Antibody Fv designs against a bacterial protein adenylyltransferase

The target is a protein adenylyltransferase from Enterobacterales, possibly one domain of it: MKRPILECHKALFGHIYDWAGEYRNHPVVVGDKERPTMEHNEVKKSLKACLRGCTKKELSKINSKAELVHKLTTLHAEIAWIHPFQDGNGRSIRLFLQIVATTMGYEFDMEKLDGDVRNKRAYHYAVRRAIHDSNRNLIALISRAIKEL
The starting binder is an antibody Fv, with the heavy and light chains each numbered sequentially from their own first residue: VH: QVQLLESGGKLVKPGGSLRLSCAASGFTFSSYDMIWIRQAPGKGLEWISYISSSGSTIIYADSLMGRFTISRDNAKNSLYLQMNSLRTEDTAVYYCARDDDGILGRRYDEYGYSHWGQGTLVTVSS VL: DIVMTQSPLSLPVTPGEPASISCRSSQSLYEPGIPPFLEWYLQKPGQSPQLLIYLVSNRASGVPDRFSGSGSGTDFTLKISRVEAEDAGVYYCMQLFKNPGTFGGGTKVEIK

The two are predicted to dock like this:
């Protein structure tokens, strides 16, 4: 499968949106202050570059939980920055990372990321930090959320 | 413009029940967690209940002892608080507020409750 | 529940003078990987509360730079460098570091 994040979005939203599984083709803004996202013409190219690190060959180079956590953290921050869909980005990213972790022999417990209000606030903060200055918080959260099967 | 408008506050007798509403406009209601906060006359603020954007996570302050139920209807952009077995100490102005912890992604977030309604007064008295 | 204790309960201030308000939590608001969700609110007479400070030290949009927050662990402080008449009201700290959220008891700032 060459477009795994699109397949995640399609699986989650295919019965709700006609555009499920399609990259946005227009600018979107986020939040009350109309903050910009990645230019829509760059989304497909940027995701292709990001996902080259998720091939079977690249994943086979990961030899420890710590290396997997770093990979998942980087993927999360990069895809969140790209913001590929009109809606459903967070759930699509989480499903995709859960699939990657499972492929590597790990369980990813999403409840530890967004299962209550404190965890959800900490998780959102960690993703924003990872996009802009430091992935340290997100590494800590993902490390607690995954375990060997 | 974000607006929150509480309604339903009135005088009720002890042991009675009352349902408060909070009408939301000017933002995507279904994307935000919501909070009820109350303030007894002449007293401080009391955090009382939280509901996540989907309604799947609900938290109550221990002081409520299971007497209140928070709910939301995302199709109607409305938040509710069902209050049962009311006591005189439940007399307060009840505020709804939006949790500004927002959309995952590029958001530079202000955390906290930046948007409050005007409040609705509940009086519990014989 | 985390108990938030504020001091003083009442703070009369002459315009132009500094003010300092303390908030102490019954448990540390520190955990690795978890930011300290500690906020300050002002309720002016007859109004709904308004957010002043979030994450200990960040001013909310539109809040003047005479307001500053600081602290860590269990001890937190709100400072107003030069109080103005419009700053009168009741100040509350609040935590959402652990469920359920809890407010401090409030500090009434009065202009003398």
């Amino acid at each position: 499968m060459k477009r795994p994040i699109l397949e995640c979005h399609k699986a989650l939203f295919g019965h709700i949106y006609d555009w499920a599984g399609e990259y946005r083709n227009h600018p979107v803004v986020v939040g009350d202050k109309e903050r910009p996202t990645m230019e829509h013409n760059e989304v497909k190219k940027s995701l292709k570059a990001c996902l080259r690190g998720c091939t079977k060959k690249e994943l086979s180079k990961i030899n420890s939980k710590a290396e997997l956590v770093h990979k998942l953290t980087t993927l999360h921050a990069e895809i969140a920055w790209i913001h590929p869909f009109q809606d459903g980005n967070g759930r699509s990213i989480r499903l995709f990372l859960q699939i990657v972790a499972t492929t590597m022999g790990y369980e990813f417990d999403m409840e530890k990321l967004d299962g209550d209000v404190r965890n959800k606030r900490a998780y959102h903060y960690a993703v924003r930090r990872a996009i802009h200055d430091s992935n340290r918080n997100l590494i800590a959260l993902i490390s607690r959320a995954i375990k060997e099967l | 413009q974000v607006q929150l408008l509480e309604s339903g506050g009135k005088l009720v007798k002890p042991g009675g029940s009352l349902r408060l509403s909070c009408a939301a406009s000017g933002f995507t209601f279904s994307s935000y967690d919501m909070i009820w906060i109350r303030q007894a006359p002449g007293k401080g603020l009391e955090w009382i209940s939280y509901i996540s954007s989907s309604g799947s996570t609900i938290i109550y302050a221990d002081s409520l002892m299971g007497r209140f139920t928070i709910s939301r209807d995302n199709a109607k952009n409305s938040l509710y608080l069902q209050m049962n077995s009311l006591r005189t100490e439940d007399t307060a102005v009840y505020y709804c507020a939006r949790d500004d912890d927002g959309i995952l992604g590029r958001r530079y977030d202000e955390y906290g409750y930046s948007h409050w309604g005007q409040g609705t007064l509940v009086t519990v008295s014989s | 529940d985390i108990v938030m204790t504020q001091s003083p309960l009442s703070l009369p201030v002459t315009p132009g003078e500094p003010a300092s308000i303390s908030c102490r939590s019954s448990q540390s608001l520190y955990e690795p990987g978890i930011p300290p969700f500690l906020e300050w609110y002002l309720q002016k007479p007859g109004q709904s509360p308004q957010l002043l400070i979030y994450l200990v030290s960040n001013r909310a949009s539109g809040v003047p730079d005479r307001f500053s927050g600081s602290g860590s662990g269990t001890d937190f402080t709100l400072k107003i460098s030069r109080v103005e008449a419009e700053d009168a009201g009741v100040y509350y700290c609040m935590q959402l570091f652990k469920n359920p959220g809890t407010f401090g008891g409030g500090t009434k700032v009065e202009i003398k």
Every structure, contact and outcome described here is computed, and none of these designs has had its binding measured.

We begin with the mutant heavy D101G/light F37N. In the template, heavy Asp101 makes a salt bridge with target Arg128, a hydrogen bond to His124 and contact with Arg121, while light Phe37 rests on Arg121 and Ala122. The mutant is predicted to weaken binding, so the template stays. Neither new residue can be placed with confidence. Glycine has no side chain to carry the acid's charge, which probably contributes, though the pair was only tested together.

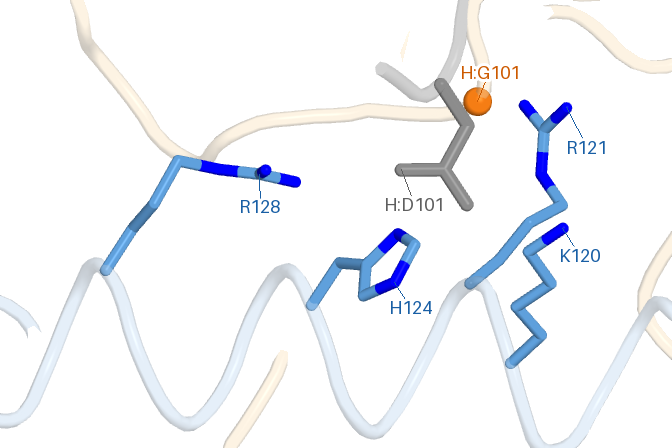
Heavy D101G modelled on the earlier design's pose, with the old side chain gray, the new residue orange and target Lys120, Arg121, His124 and Arg128 blue. These views use one predicted model apiece and draw its polar contacts as dashes; the text goes by what most predictions agree on, which may be fewer bonds.

Next is heavy G112D/light P35V. Heavy Gly112 sits lightly against target Arg121, and light Pro35 lies on Ala122 and Tyr125. This mutant comes out behind in the prediction, and the template is unchanged. The model gives no reliable position for Asp112 or Val35. An acid near an arginine looks reasonable on charge, so the trouble may be the added side chain where glycine had none.

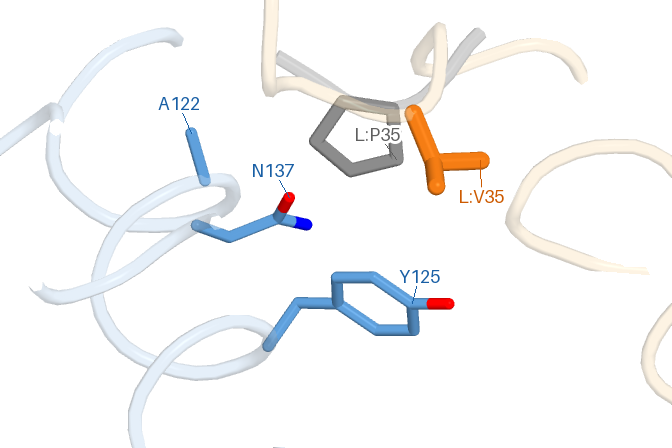
Light P35V beside target Ala122, Tyr125 and Asn137.

The following mutant stays in the light chain: L55S/N99F. Leu55 contacts target Tyr125, and Asn99 lightly meets Asp116, Val117 and Arg118. By the score the mutant is inferior, and we keep the template. Again the new contacts are unresolved. Serine is smaller and more polar than leucine, so it plausibly gives up greasy contact with Tyr125; what Phe99 does is unclear.

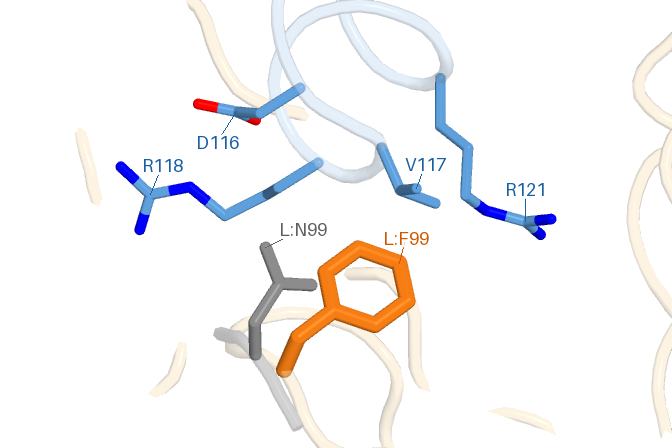
Light N99F near target Asp116, Val117, Arg118 and Arg121.

Now three substitutions at once: heavy R106F with light P35L and L55M. Heavy Arg106 lies against target Pro36, light Pro35 against Ala122 and Tyr125, and light Leu55 against Tyr125. Predicted binding is weaker, and the template carries on. None of the three new side chains has a trustworthy placement. Both light-chain changes keep a hydrophobic residue, so the known contacts don't explain the loss.

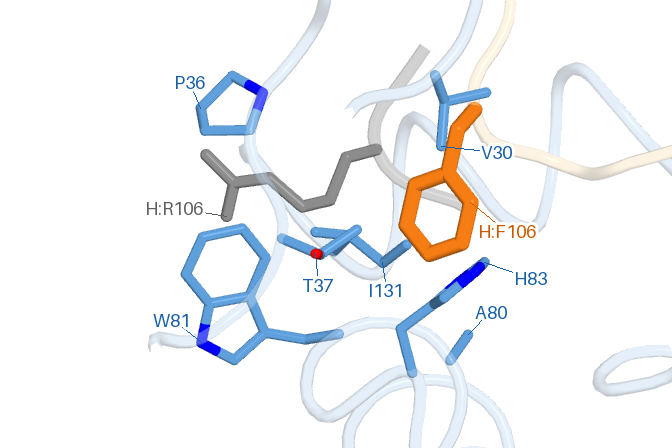
Heavy R106F with target Val30, Pro36, Thr37, Ala80, Trp81, His83 and Ile131.

Heavy Y32V/G112K comes next. Tyr32 has slight contact with target Asp32, and Gly112 again sits near Arg121. The combination is predicted to be deleterious, leaving the template in place. We cannot say where Val32 or Lys112 settles. Lysine brings positive charge towards an arginine, but the mutant with Asp112 also fell behind, so added bulk is the likelier common thread at 112.

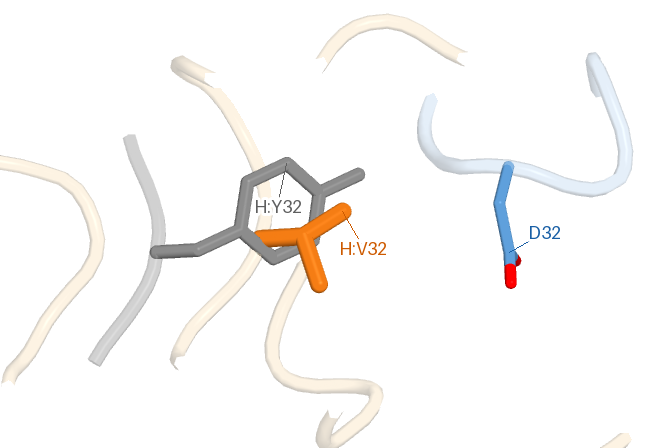
Heavy Y32V close to target Asp32.

Consider heavy Y111D/light F37W. Heavy Tyr111 hydrogen-bonds through its side chain to the backbone of target Tyr125 and to Arg128, and lies against both residues; light Phe37 covers Arg121 and Ala122. The mutant scores as inferior to the template, which is retained. Its new contacts are uncertain. Aspartate loses the aromatic surface of tyrosine, while tryptophan keeps a ring but is bulkier than phenylalanine; either could matter.

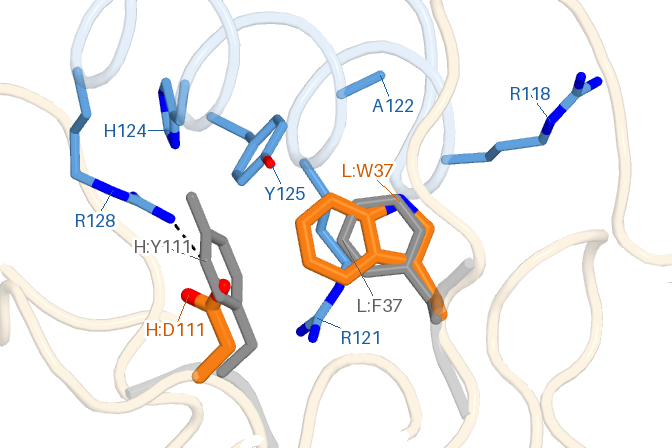
Heavy Y111D and light F37W, with target Arg118, Arg121, Ala122, His124, Tyr125 and Arg128.

Another triple follows: heavy D33Q and S53R with light F97L. Heavy Asp33 forms a salt bridge with target Lys120, heavy Ser53 lightly touches that same lysine, and light Phe97 grazes Arg118. The prediction puts this mutant behind, and the template holds. No new side chain is placed reliably. The likely problem is charge: Gln33 cannot keep the salt bridge, and Arg53 adds a positive group near Lys120.

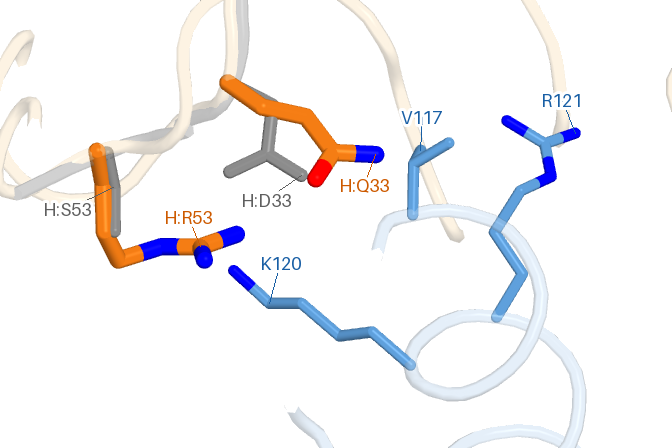
Heavy S53R and D33Q modelled on the earlier design's pose, near target Val117, Lys120 and Arg121.

With heavy D99I/light F97Y, we change an acid that makes a salt bridge with target Arg121 and, once more, the light-chain phenylalanine that brushes Arg118. Binding is predicted to weaken, so the template remains. The poses of Ile99 and Tyr97 are not dependable. Isoleucine has no charge to offer Arg121, which is the plainest candidate for the loss, although Tyr97 may share in it.

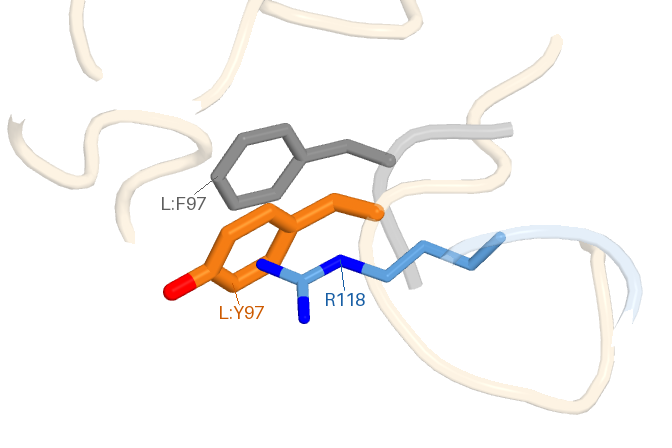
Light F97Y next to target Arg118.

The next mutant, heavy Y50F/Y111W, keeps an aromatic ring at both positions. Tyr50 lies on target Val117; Tyr111 has the Tyr125 and Arg128 contacts already described. It is predicted to be deleterious, and the template goes forward unaltered. Where the new rings sit is not known with confidence. Both substitutions remove a hydroxyl, which may matter at 111, where the side chain hydrogen-bonds, but the two effects are not separated.

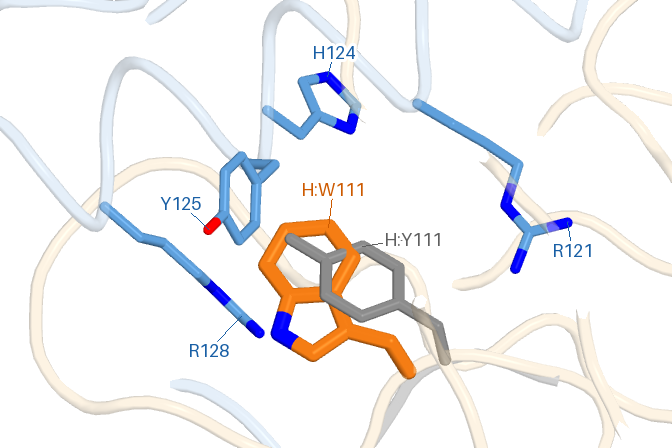
Heavy Y111W among target Arg121, His124, Tyr125 and Arg128.

Heavy R98Q/light F37L changes a basic residue that makes a salt bridge with target Asp32, together with the phenylalanine over Arg121 and Ala122. The mutant falls behind in the prediction, and the template is kept. The replacements have no clear modelled contacts. Glutamine is neutral, so losing the charge pair with Asp32 is a reasonable inference, with Leu37 as a possible second cause.

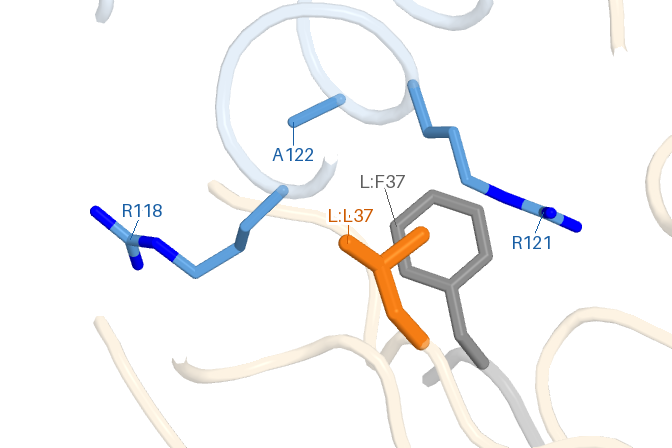
Light F37L near target Arg118, Arg121 and Ala122.

We turn to heavy G102A/I103F. Gly102 makes a backbone hydrogen bond to target His124, and Ile103 rests on Val30. This mutant is superior by the score and becomes the new template. Ala102 now has only slight contact with His124, and Phe103 lightly meets His124 and Arg128. Elsewhere, Tyr32 gains a hydrogen bond to Asp32, and Tyr111 gains one to the backbone of Arg121, while Asp109 and Tyr111 lose packing against Arg128. The contacts at the two changed positions don't account for the gain.

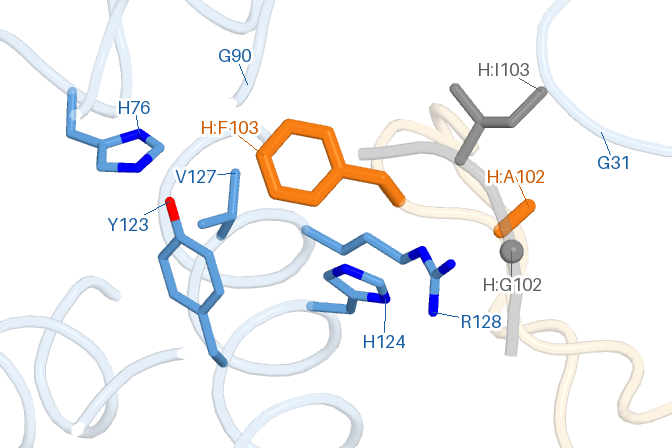
Heavy I103F and G102A with target Gly31, His76, Gly90, Tyr123, His124, Val127 and Arg128.

On this template we test heavy R107P/light G33F. Heavy Arg107 sits close to target Arg35, a like charge, and meets His132 through packing and a backbone hydrogen bond. Light Gly33 has a backbone hydrogen bond to Asn137. Predicted binding is stronger, and the mutant is carried forward. Pro107 keeps its packing on His132 but not the hydrogen bond. Phe33 keeps its backbone bond and adds contact with Arg136, Asn137 and Ala140, while heavy Phe103 now reaches His76, Ala80 and Asn89. Relief of charge repulsion and extra hydrophobic surface are both plausible reasons; the pair does not tell them apart.

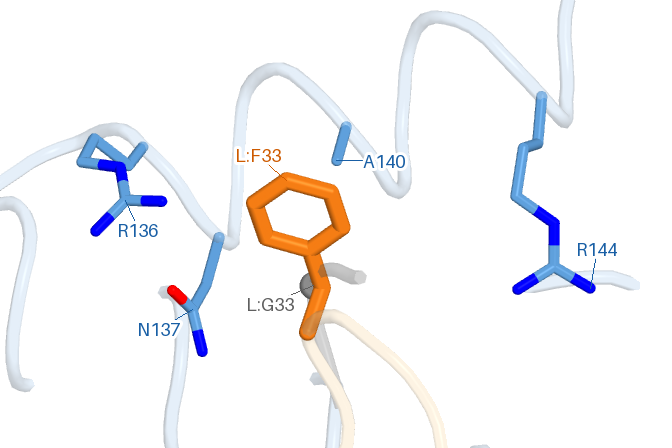
Light G33F over target Arg136, Asn137, Ala140 and Arg144.

The next mutant is heavy G112N/light I34L. Gly112 still lies lightly by target Arg121, and light Ile34 contacts Arg118 and Ala122. The prediction places it far behind, and the template stays. Asn112 has only slight contact with Arg121, and Leu34 keeps Ala122 but loses Arg118. Heavy Tyr111 loses its contacts with Arg121, and heavy Ile59 its contact with Val117. A side chain at 112 may disturb nearby Tyr111, but Leu34 could also contribute.

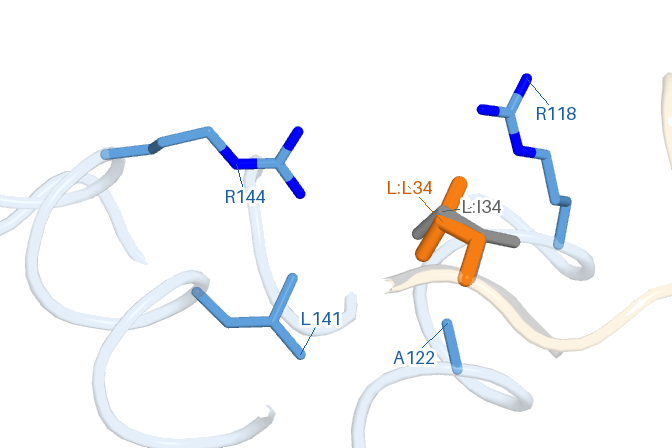
Light I34L near target Arg118, Ala122, Leu141 and Arg144.

Then comes heavy A102L/R106S/Y111N. In this template, Ala102 makes a backbone hydrogen bond to target Arg128. Arg106 lies on Thr37 and Trp81 and hydrogen-bonds to the backbone of Trp81. Tyr111 contacts Arg121 and Tyr125 and hydrogen-bonds to both their backbones and to Arg128. The mutant comes out ahead and takes over as the template. Leu102 keeps its backbone bond, Ser106 meets Arg35 and makes a backbone bond to Arg128, and Asn111 hydrogen-bonds to Arg121. Phe103 gains Tyr123, Pro107 gains Arg128 and Arg129, and Asp100 no longer sits near the like charge of Asp32. That relief and the wider hydrophobic contact may outweigh what Tyr111 gave up, but no single substitution can be credited.

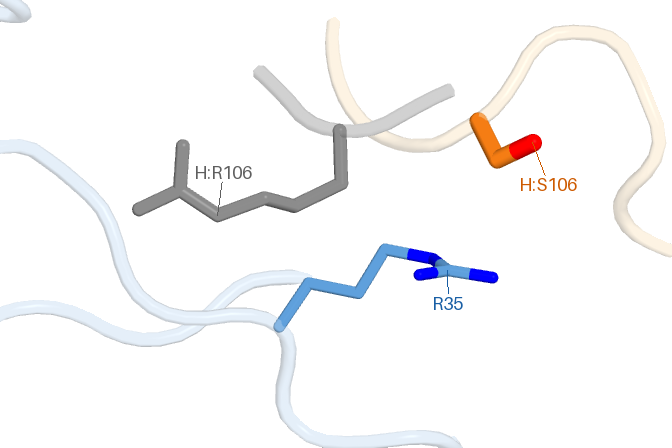
Heavy R106S beside target Arg35, with the old binder laid onto the new pose.

This last mutant is the overall best, predicted to bind far more strongly than the starting design: VH: QVQLLESGGKLVKPGGSLRLSCAASGFTFSSYDMIWIRQAPGKGLEWISYISSSGSTIIYADSLMGRFTISRDNAKNSLYLQMNSLRTEDTAVYYCARDDDLFLGSPYDENGYSHWGQGTLVTVSS VL: DIVMTQSPLSLPVTPGEPASISCRSSQSLYEPFIPPFLEWYLQKPGQSPQLLIYLVSNRASGVPDRFSGSGSGTDFTLKISRVEAEDAGVYYCMQLFKNPGTFGGGTKVEIK

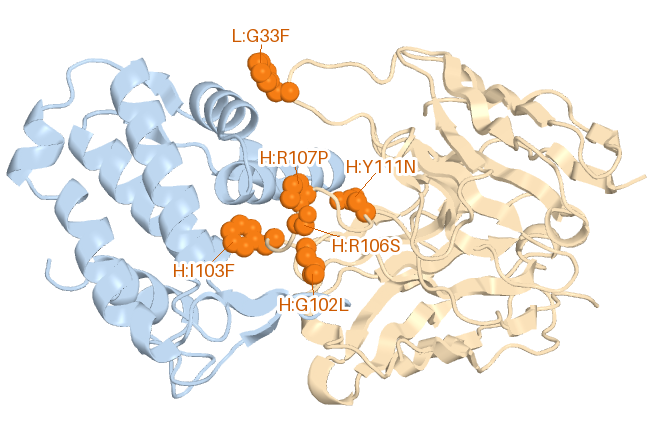
The whole final complex, with the target pale blue, the binder pale orange and the side chains that differ from the start shown as orange spheres.

What does this target want from a binder? Its surface is rich in arginine and lysine, and the predictions favor acids facing them: heavy Asp33 towards Lys120, Asp99 towards Arg121, Asp101 towards Arg128, and Asp109 towards Lys33 and Arg35, with light Glu31 and Glu39 reaching Arg118, Arg144 and Arg121. Heavy Arg98 serves the opposite role, pairing with target Asp32. Mutants that neutralized heavy 33, 98, 99 or 101 all fell behind, though always with companions; 109 and the light-chain acids were never changed.

The predictions also favor hydrophobic contact at heavy 103, where Phe ends up among His76, Ala80, Ile93, Tyr123 and Val127, and at heavy 107, where Pro avoids a positive charge near Arg35. Light Phe33 covers Arg136, Asn137 and Ala140. Light Ile34, Pro35 and Phe37 are best left alone, since every mutant that changed them did worse, as did those altering light Leu55 or Phe97.

Avoid adding a side chain at heavy 112: Asp, Lys and Asn all appear in losing mutants, so glycine looks preferred whatever the charge. Heavy 106 and 111 depend on context. Phe106, Asp111 and Trp111 appear in losing mutants on the original template, while Ser106 and Asn111 appear together in a winning one after the loop has changed. All of these changes were made in combination, so each lesson about a single position is a lead to test, not a settled rule.